Scientist: The target is an S4 domain-containing protein from Tissierellia: MRLDKFLKVSRIIKRRTVAKDAVVNGFIKLNGNPAKPGSEVKLGDVISFESNRGNSKFVVIGLTQKDEAYVRMANENE

The starting binder is a nanobody, numbered sequentially along its chain: QVQLQESGGGLVQAGGSLRLSCAASGTLSDDAIMGWYRQAPGKQREWVAGILGPEIIGYADFVKGRFTISRDNAKNTVFLQMNSLKPEDTAVYYCNRIGGGPGRPLGPWGKGTQVTVSS

Computed backbone of the complex, before any changes:
Amino acid sequence: MRLDKFLKVSRIIKRRTVAKDAVVNGFIKLNGNPAKPGSEVKLGDVISFESNRGNSKFVVIGLTQKDEAYVRMANENE
Amino acid sequence: QVQLQESGGGLVQAGGSLRLSCAASGTLSDDAIMGWYRQAPGKQREWVAGILGPEIIGYADFVKGRFTISRDNAKNTVFLQMNSLKPEDTAVYYCNRIGGGPGRPLGPWGKGTQVTVSS
Repeated sequence: MRLDKFLKVSRIIKRRTVAKDAVVNGFIKLNGNPAKPGSEVKLGDVISFESNRGNSKFVVIGLTQKDEAYVRMANENE
Repeated sequence: QVQLQESGGGLVQAGGSLRLSCAASGTLSDDAIMGWYRQAPGKQREWVAGILGPEIIGYADFVKGRFTISRDNAKNTVFLQMNSLKPEDTAVYYCNRIGGGPGRPLGPWGKGTQVTVSS
């Protein structure tokens, strides 16, 4: 699944066009690295961004609406 | 049509602090990406910081933890808190909406606000 779509369906970012712009402008890291809107998201990938409350990290645990959830919070060691 | 007005600039000694404001004349959407840029004399305008919604943020590498971007949707305003200012931070600072490409502004530039840091 494209990263920009994943950010929308997982509700990390409300609108897909905004998700695309956020990724292009470097707000979103994939496995600790800069990403592209079309980067492939796989199970076990880590999505992260900075906020005024600190770094947020999510582990990808689902890729379809049939999964119980798309992400979980990352552990301290992830 | 949303208009943006920068304020809060001034003259400050090195090591000092300033708080810049970016007030919008209309309602900004909750998920609009807003950014600060700066332009020193004879230099290209460069991106400084950006904020998406209330919590997702990004900074240029030269900021190195000295600046903090924030947003107050109730007041329709974006802020840039600048601490530990250096003479190389001297520039006109602008805000704009971000979209399309890396640090790409979506609207026309305003007058900006002058920040001058003396050594």

Colleague: All the structures and binding outcomes we discuss are computed rather than measured.

Scientist: The first mutant has P54D and I57T in CDR2. Binder P54 grazes target N52, while I57 pairs its backbone with target E50 and rests against E50, S51 and N52. Is it true that this mutant is predicted to bind more poorly than the start?

Colleague: No, it is predicted to bind more strongly, so it becomes the template, the best design so far, on which we build. Binder T57 keeps the backbone hydrogen bond but sheds the packing, and D54 has no lasting contact. Threonine may suit this polar strand edge, though either mutation could be responsible.

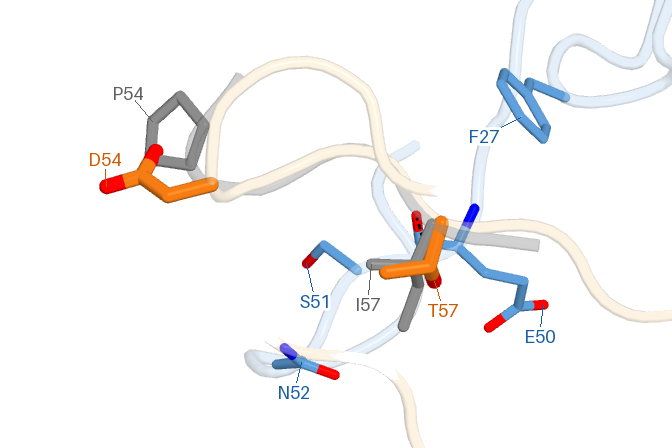
I57T and P54D near target F27, E50, S51 and N52, with old side chains gray, new ones orange and target residues blue. Each close-up shows one of several predicted models, with close polar atoms joined by dashes; a bond that most other predictions lack is treated as absent in the text.

Scientist: P105E and L106P change CDR3 residues that have no stable hold on the target. Do they make this a weaker binder in the predictions?

Colleague: No, predicted binding is about the same, and the template stays. Neither new residue engages the target. Binder I98 gains contact with target N25 and binder R104 a salt bridge to target D21, while binder P102 and G103 let go of target V24 and N25. Those changes may cancel out.

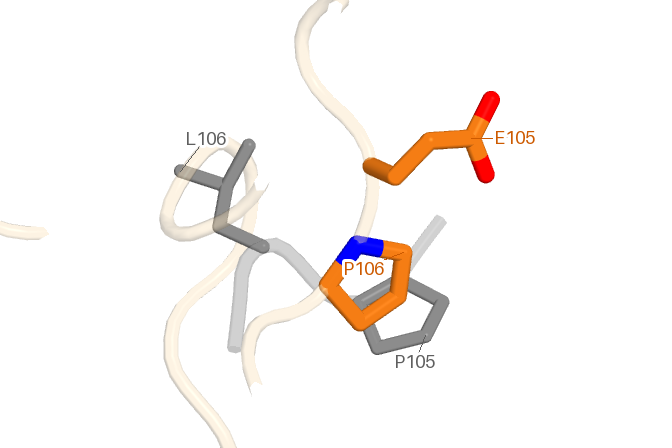
P105E and L106P, with the old binder laid onto the new pose and no target residue close enough to draw.

Scientist: Binder D31 in CDR1 forms a salt bridge with target R15, and binder T57 bonds to the backbone of target E50. Tell me plainly whether D31N with T57N helps or harms predicted binding.

Colleague: It harms it greatly. Binder N57 keeps the backbone bond and touches target E50 and S51, but binder N31 trades its salt bridge for contact with target V18. Binder D30 also loses its bridge to target K14, and binder I33 leaves target V18 and A22. Removing a negative charge beside this basic loop is a plausible cause, though it is not isolated.

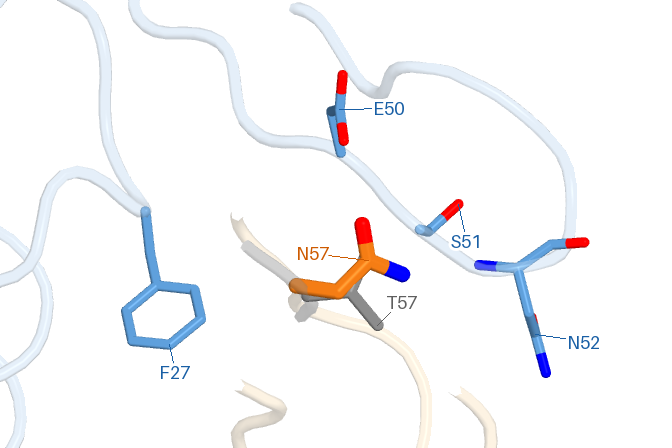
T57N beside target F27, E50, S51 and N52.

Scientist: Take I51V with G101R. Binder I51 brushes target F27 and N52, and binder G101 brushes target V24 and N25. Would you expect poorer binding than with the template?

Colleague: No, the prediction is for stronger binding, and both mutations are carried forward. The new residues still only skim the target. However, target N25 now packs with binder I98 and bonds to the backbone of binder G99 instead of G103, so CDR3 may be better seated.

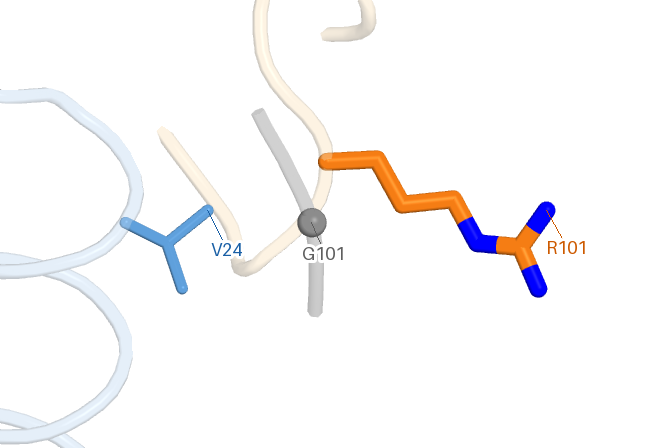
G101R with target V24.

Scientist: Binder I33 lies against target V18, D21, A22 and F27, and binder T57 pairs with the backbone of target E50. Do I33W and T57I weaken the modelled binding?

Colleague: Yes, severely, and the mutant cannot be placed reliably on the target. The starting design managed with isoleucine at 57, so I suspect that tryptophan is too bulky for the space against the target helix.

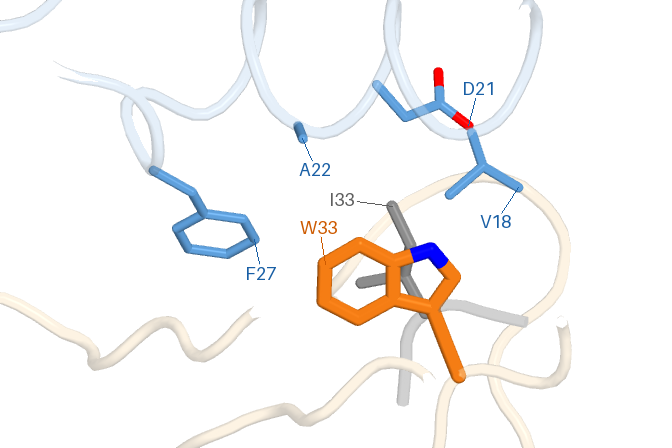
I33W with target V18, D21, A22 and F27.

Scientist: Binder P102 rests on target V24. Is P102R alone predicted to help or harm?

Colleague: It harms predicted binding. The backbones of binder R102 and G100 now bond to target N25, but binder I98 and G99 lose their contacts with it, and the packing on target V24 goes. Proline probably supplies both a small nonpolar surface and a useful constraint on the loop.

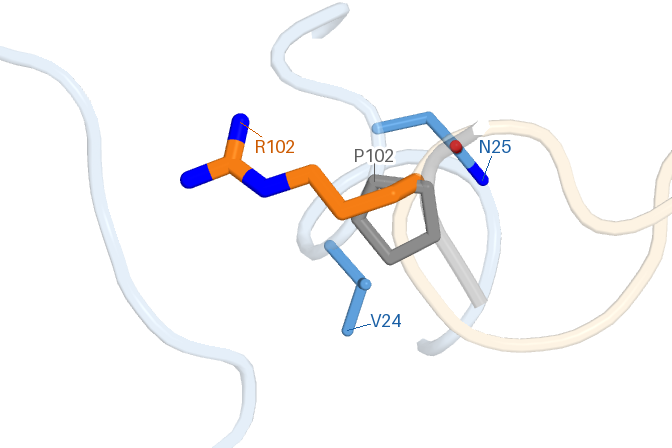
P102R near target V24 and N25.

Scientist: Binder I56 nestles among target I13, F27 and F49, and the backbone of binder G100 bonds to target D21. In your opinion, does the mutant with I56W and G100Y bind more poorly than the template?

Colleague: Yes, it is predicted to bind far more poorly, with no trustworthy bound arrangement. Either large ring could crowd the interface, but there are no contacts to show which.

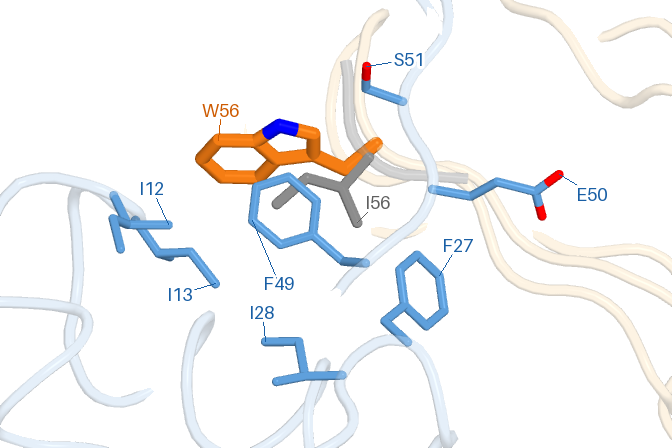
I56W among target I12, I13, F27, I28, F49, E50 and S51.

Scientist: Now I56W comes with P102A, changing the binder's contacts with that same hydrophobic patch and with target V24. Does this pair make a weaker binder?

Colleague: Yes, a much weaker one by prediction, again without a dependable placement. Both mutants share W56, which suggests that the patch cannot fit an indole ring, although each has a second mutation that could contribute.

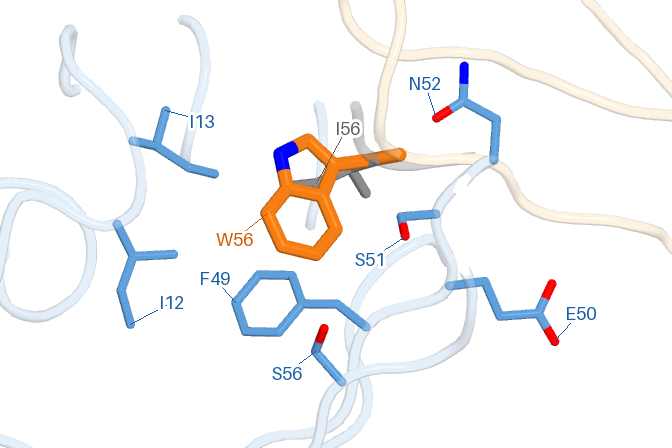
I56W with target I12, I13, F49, E50, S51, N52 and S56.

Scientist: Binder I98 leans on target N25, while binder L106 has no regular partner. Plainly, do I98K and L106P help or harm?

Colleague: They do heavy harm to computed binding. Binder K98 touches target N25 and hydrogen-bonds to it, and P106 stays unengaged. But binder G99 and G100 lose their backbone bonds to target N25 and D21, and binder I33 leaves target V18. L106P was tolerated alongside P105E, so the lysine seems likelier to be unsettling the loop.

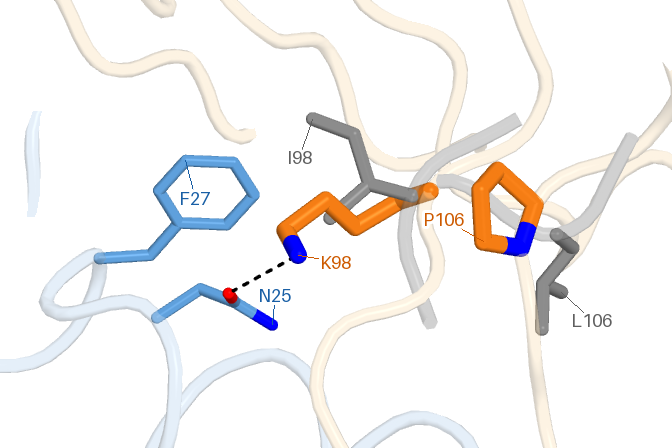
I98K and L106P with target N25 and F27.

Scientist: Binder I33 covers target V18, D21, A22 and F27, and binder L52 meets target I13 and V18. Is it true that I33V with L52F falls below the template?

Colleague: Yes, far below in predicted binding, and no convincing complex emerges. Shrinking one side chain while enlarging the other may spoil their shared fit around target V18, even though both remain hydrophobic.

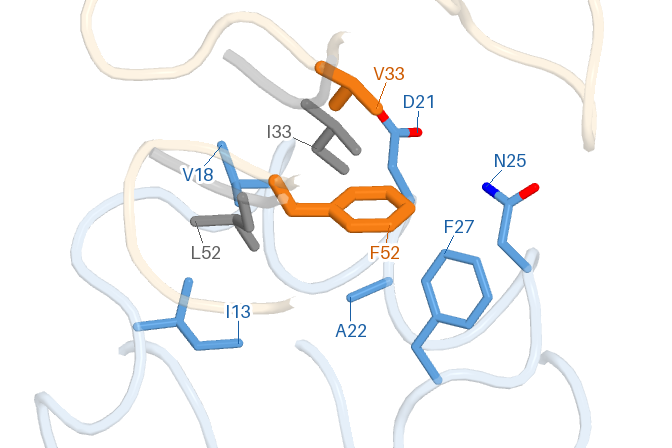
L52F and I33V with target I13, V18, D21, A22, N25 and F27.

Scientist: Binder G58 in CDR2 hardly reaches target F27. Does G58N weaken predicted binding?

Colleague: No, it strengthens it, and N58 joins the template. The asparagine lies against target F27 and hydrogen-bonds to the backbone of target N25 and G26, although binder I56 loses touch with target I13. The amide probably satisfies backbone groups that glycine, lacking a side chain, could not reach.

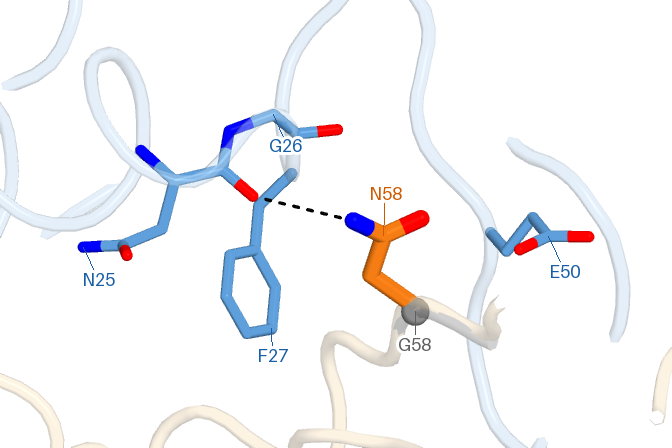
G58N beside target N25, G26, F27 and E50.

Scientist: I98R replaces the binder isoleucine that sits against target N25. Tell me whether that helps or harms.

Colleague: It harms predicted binding badly. Binder R98 still touches target N25, but binder D30 loses its bridge to target K14, and binder I33 slips off target V18 and A22. New packing by binder D31 and L52 apparently cannot compensate. Together with the lysine mutant, this suggests that a long, positive side chain at 98 shifts how the binder sits.

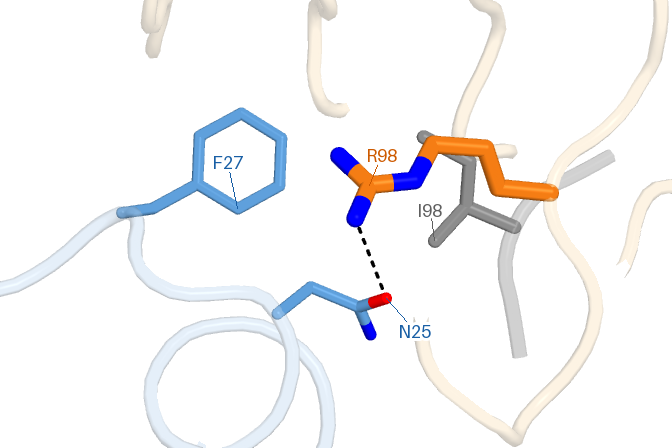
I98R near target N25 and F27.

Scientist: Binder D30 pairs its charge with target K14, and binder G100 has its backbone bond to target D21. Should I expect poorer binding from D30F with G100L?

Colleague: Yes, the predicted drop is large. Binder F30 finds no stable partner, whereas binder L100 keeps the backbone bond and adds packing against target K20 and D21. The missing salt bridge is the more obvious explanation, but losing glycine's flexibility could also matter.

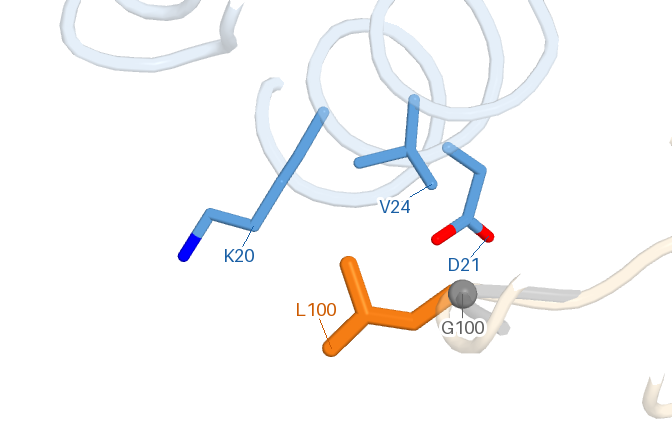
G100L with target K20, D21 and V24.

Scientist: Binder G50 and Y59 make only glancing contact with target F27 and E50, respectively. Do G50V and Y59R make the binder weaker?

Colleague: Yes, far weaker in the model, even though binder V50 packs against target F27 and binder R59 forms a salt bridge with target E50. Other contacts appear too, but binder I33 loses target V18 and A22, and binder I98 loses target N25. The new contacts may come at the price of tilting the binder off the helix.

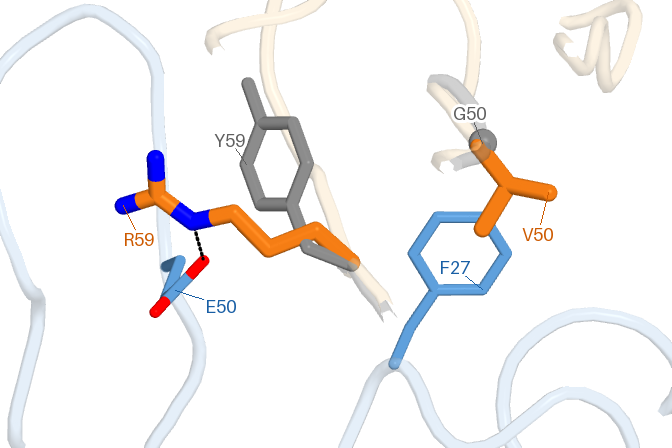
Y59R and G50V with target F27 and E50.

Scientist: Binder L52 contacts target I13 and V18, and binder P102 contacts target V24. Does L52R with P102R help or harm?

Colleague: It sharply harms predicted binding and leaves the binder's placement uncertain. P102R alone cost less on an earlier template, so putting a charge against the hydrophobic partners of position 52 probably adds to the damage.

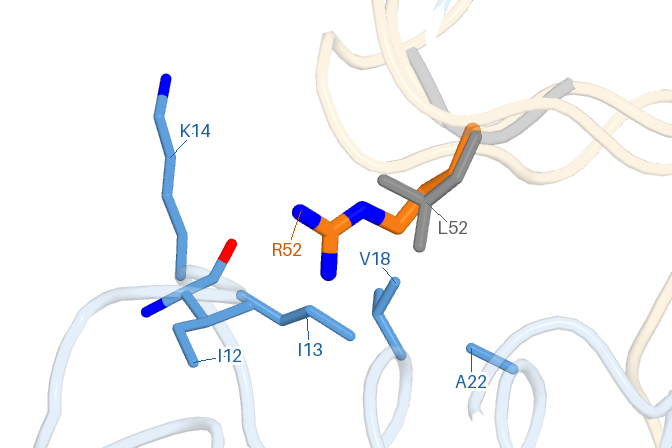
L52R, with the mutant laid onto the earlier design's pose, near target I12, I13, K14, V18 and A22.

Scientist: Suppose L52R comes with I98V, altering those same leucine contacts and the binder's packing on target N25. Is that mutant poorer than the template?

Colleague: Yes, its computed binding is much poorer, and it too lacks a credible bound structure. I98V is not tested alone, but the shared arginine is the likely problem, since burying a charge among nonpolar side chains is costly.

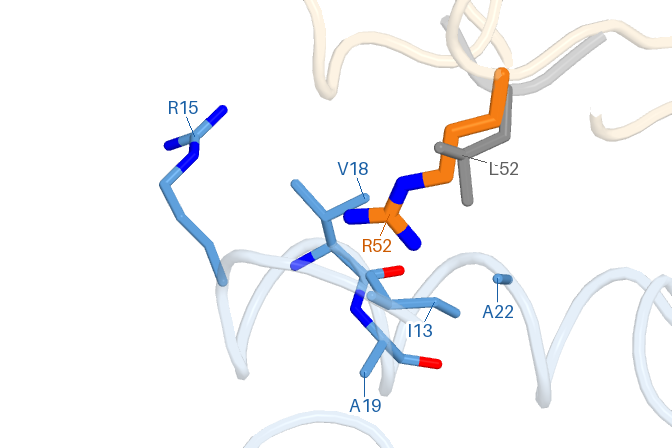
L52R, with the mutant laid onto the earlier design's pose, near target I13, R15, V18, A19 and A22.

Scientist: Binder V51 just brushes target F27. Does restoring isoleucine with V51I weaken binding?

Colleague: No, predicted binding is essentially unchanged, and the template keeps valine. Binder I51 only skims target F27 and N52. This hints that G101R mattered more in their earlier joint gain, although the arginine's own contacts do not explain why.

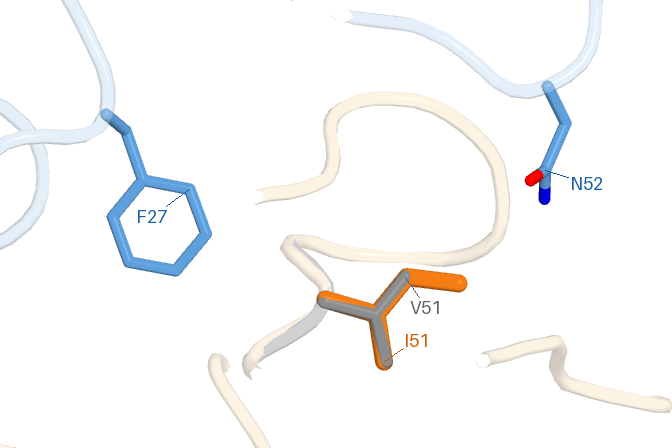
V51I near target F27 and N52.

Scientist: Which design comes out best overall?

Colleague: The one carrying I51V, P54D, I57T, G58N and G101R. It is predicted to bind far better than the start, with a confidently modelled interface: QVQLQESGGGLVQAGGSLRLSCAASGTLSDDAIMGWYRQAPGKQREWVAGVLGDEITNYADFVKGRFTISRDNAKNTVFLQMNSLKPEDTAVYYCNRIGGRPGRPLGPWGKGTQVTVSS

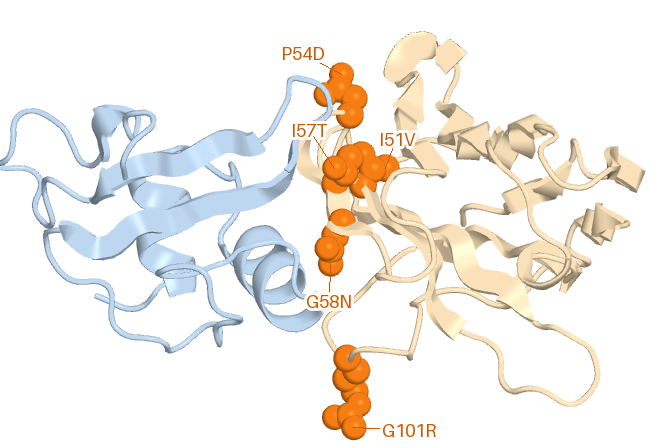
The whole final complex, with the target pale blue, the binder pale orange and the side chains that differ from the start as orange spheres.

Scientist: So what does this target want from a binder?

Colleague: The predictions favor a centre of medium-sized aliphatic side chains: binder I33 on target V18, D21, A22 and F27, binder L52 on target I13 and V18, and binder I56 on target F27 and F49. Around it they favor acids, with binder D30, D31 and E55 meeting target K14, R15 and R53.

In CDR2, the backbones of binder D54 and E55 bond to target N52, and that of binder T57 to target E50. Asparagine at binder 58, reaching the backbone of target N25 and G26, is the one gain traced to a single mutation. In CDR3, the predictions favor nonpolar I98 and P102 against target N25 and V24, with binder G99 and G100 offering backbone bonds to target N25 and D21.

They argue against aromatic bulk at binder 33, 52 and 56, positive charge at 52, 98 and 102, and loss of the CDR1 acids, though much of that evidence comes from paired mutations. Extra contacts also offer little predicted benefit when they draw binder I33 away from the target helix.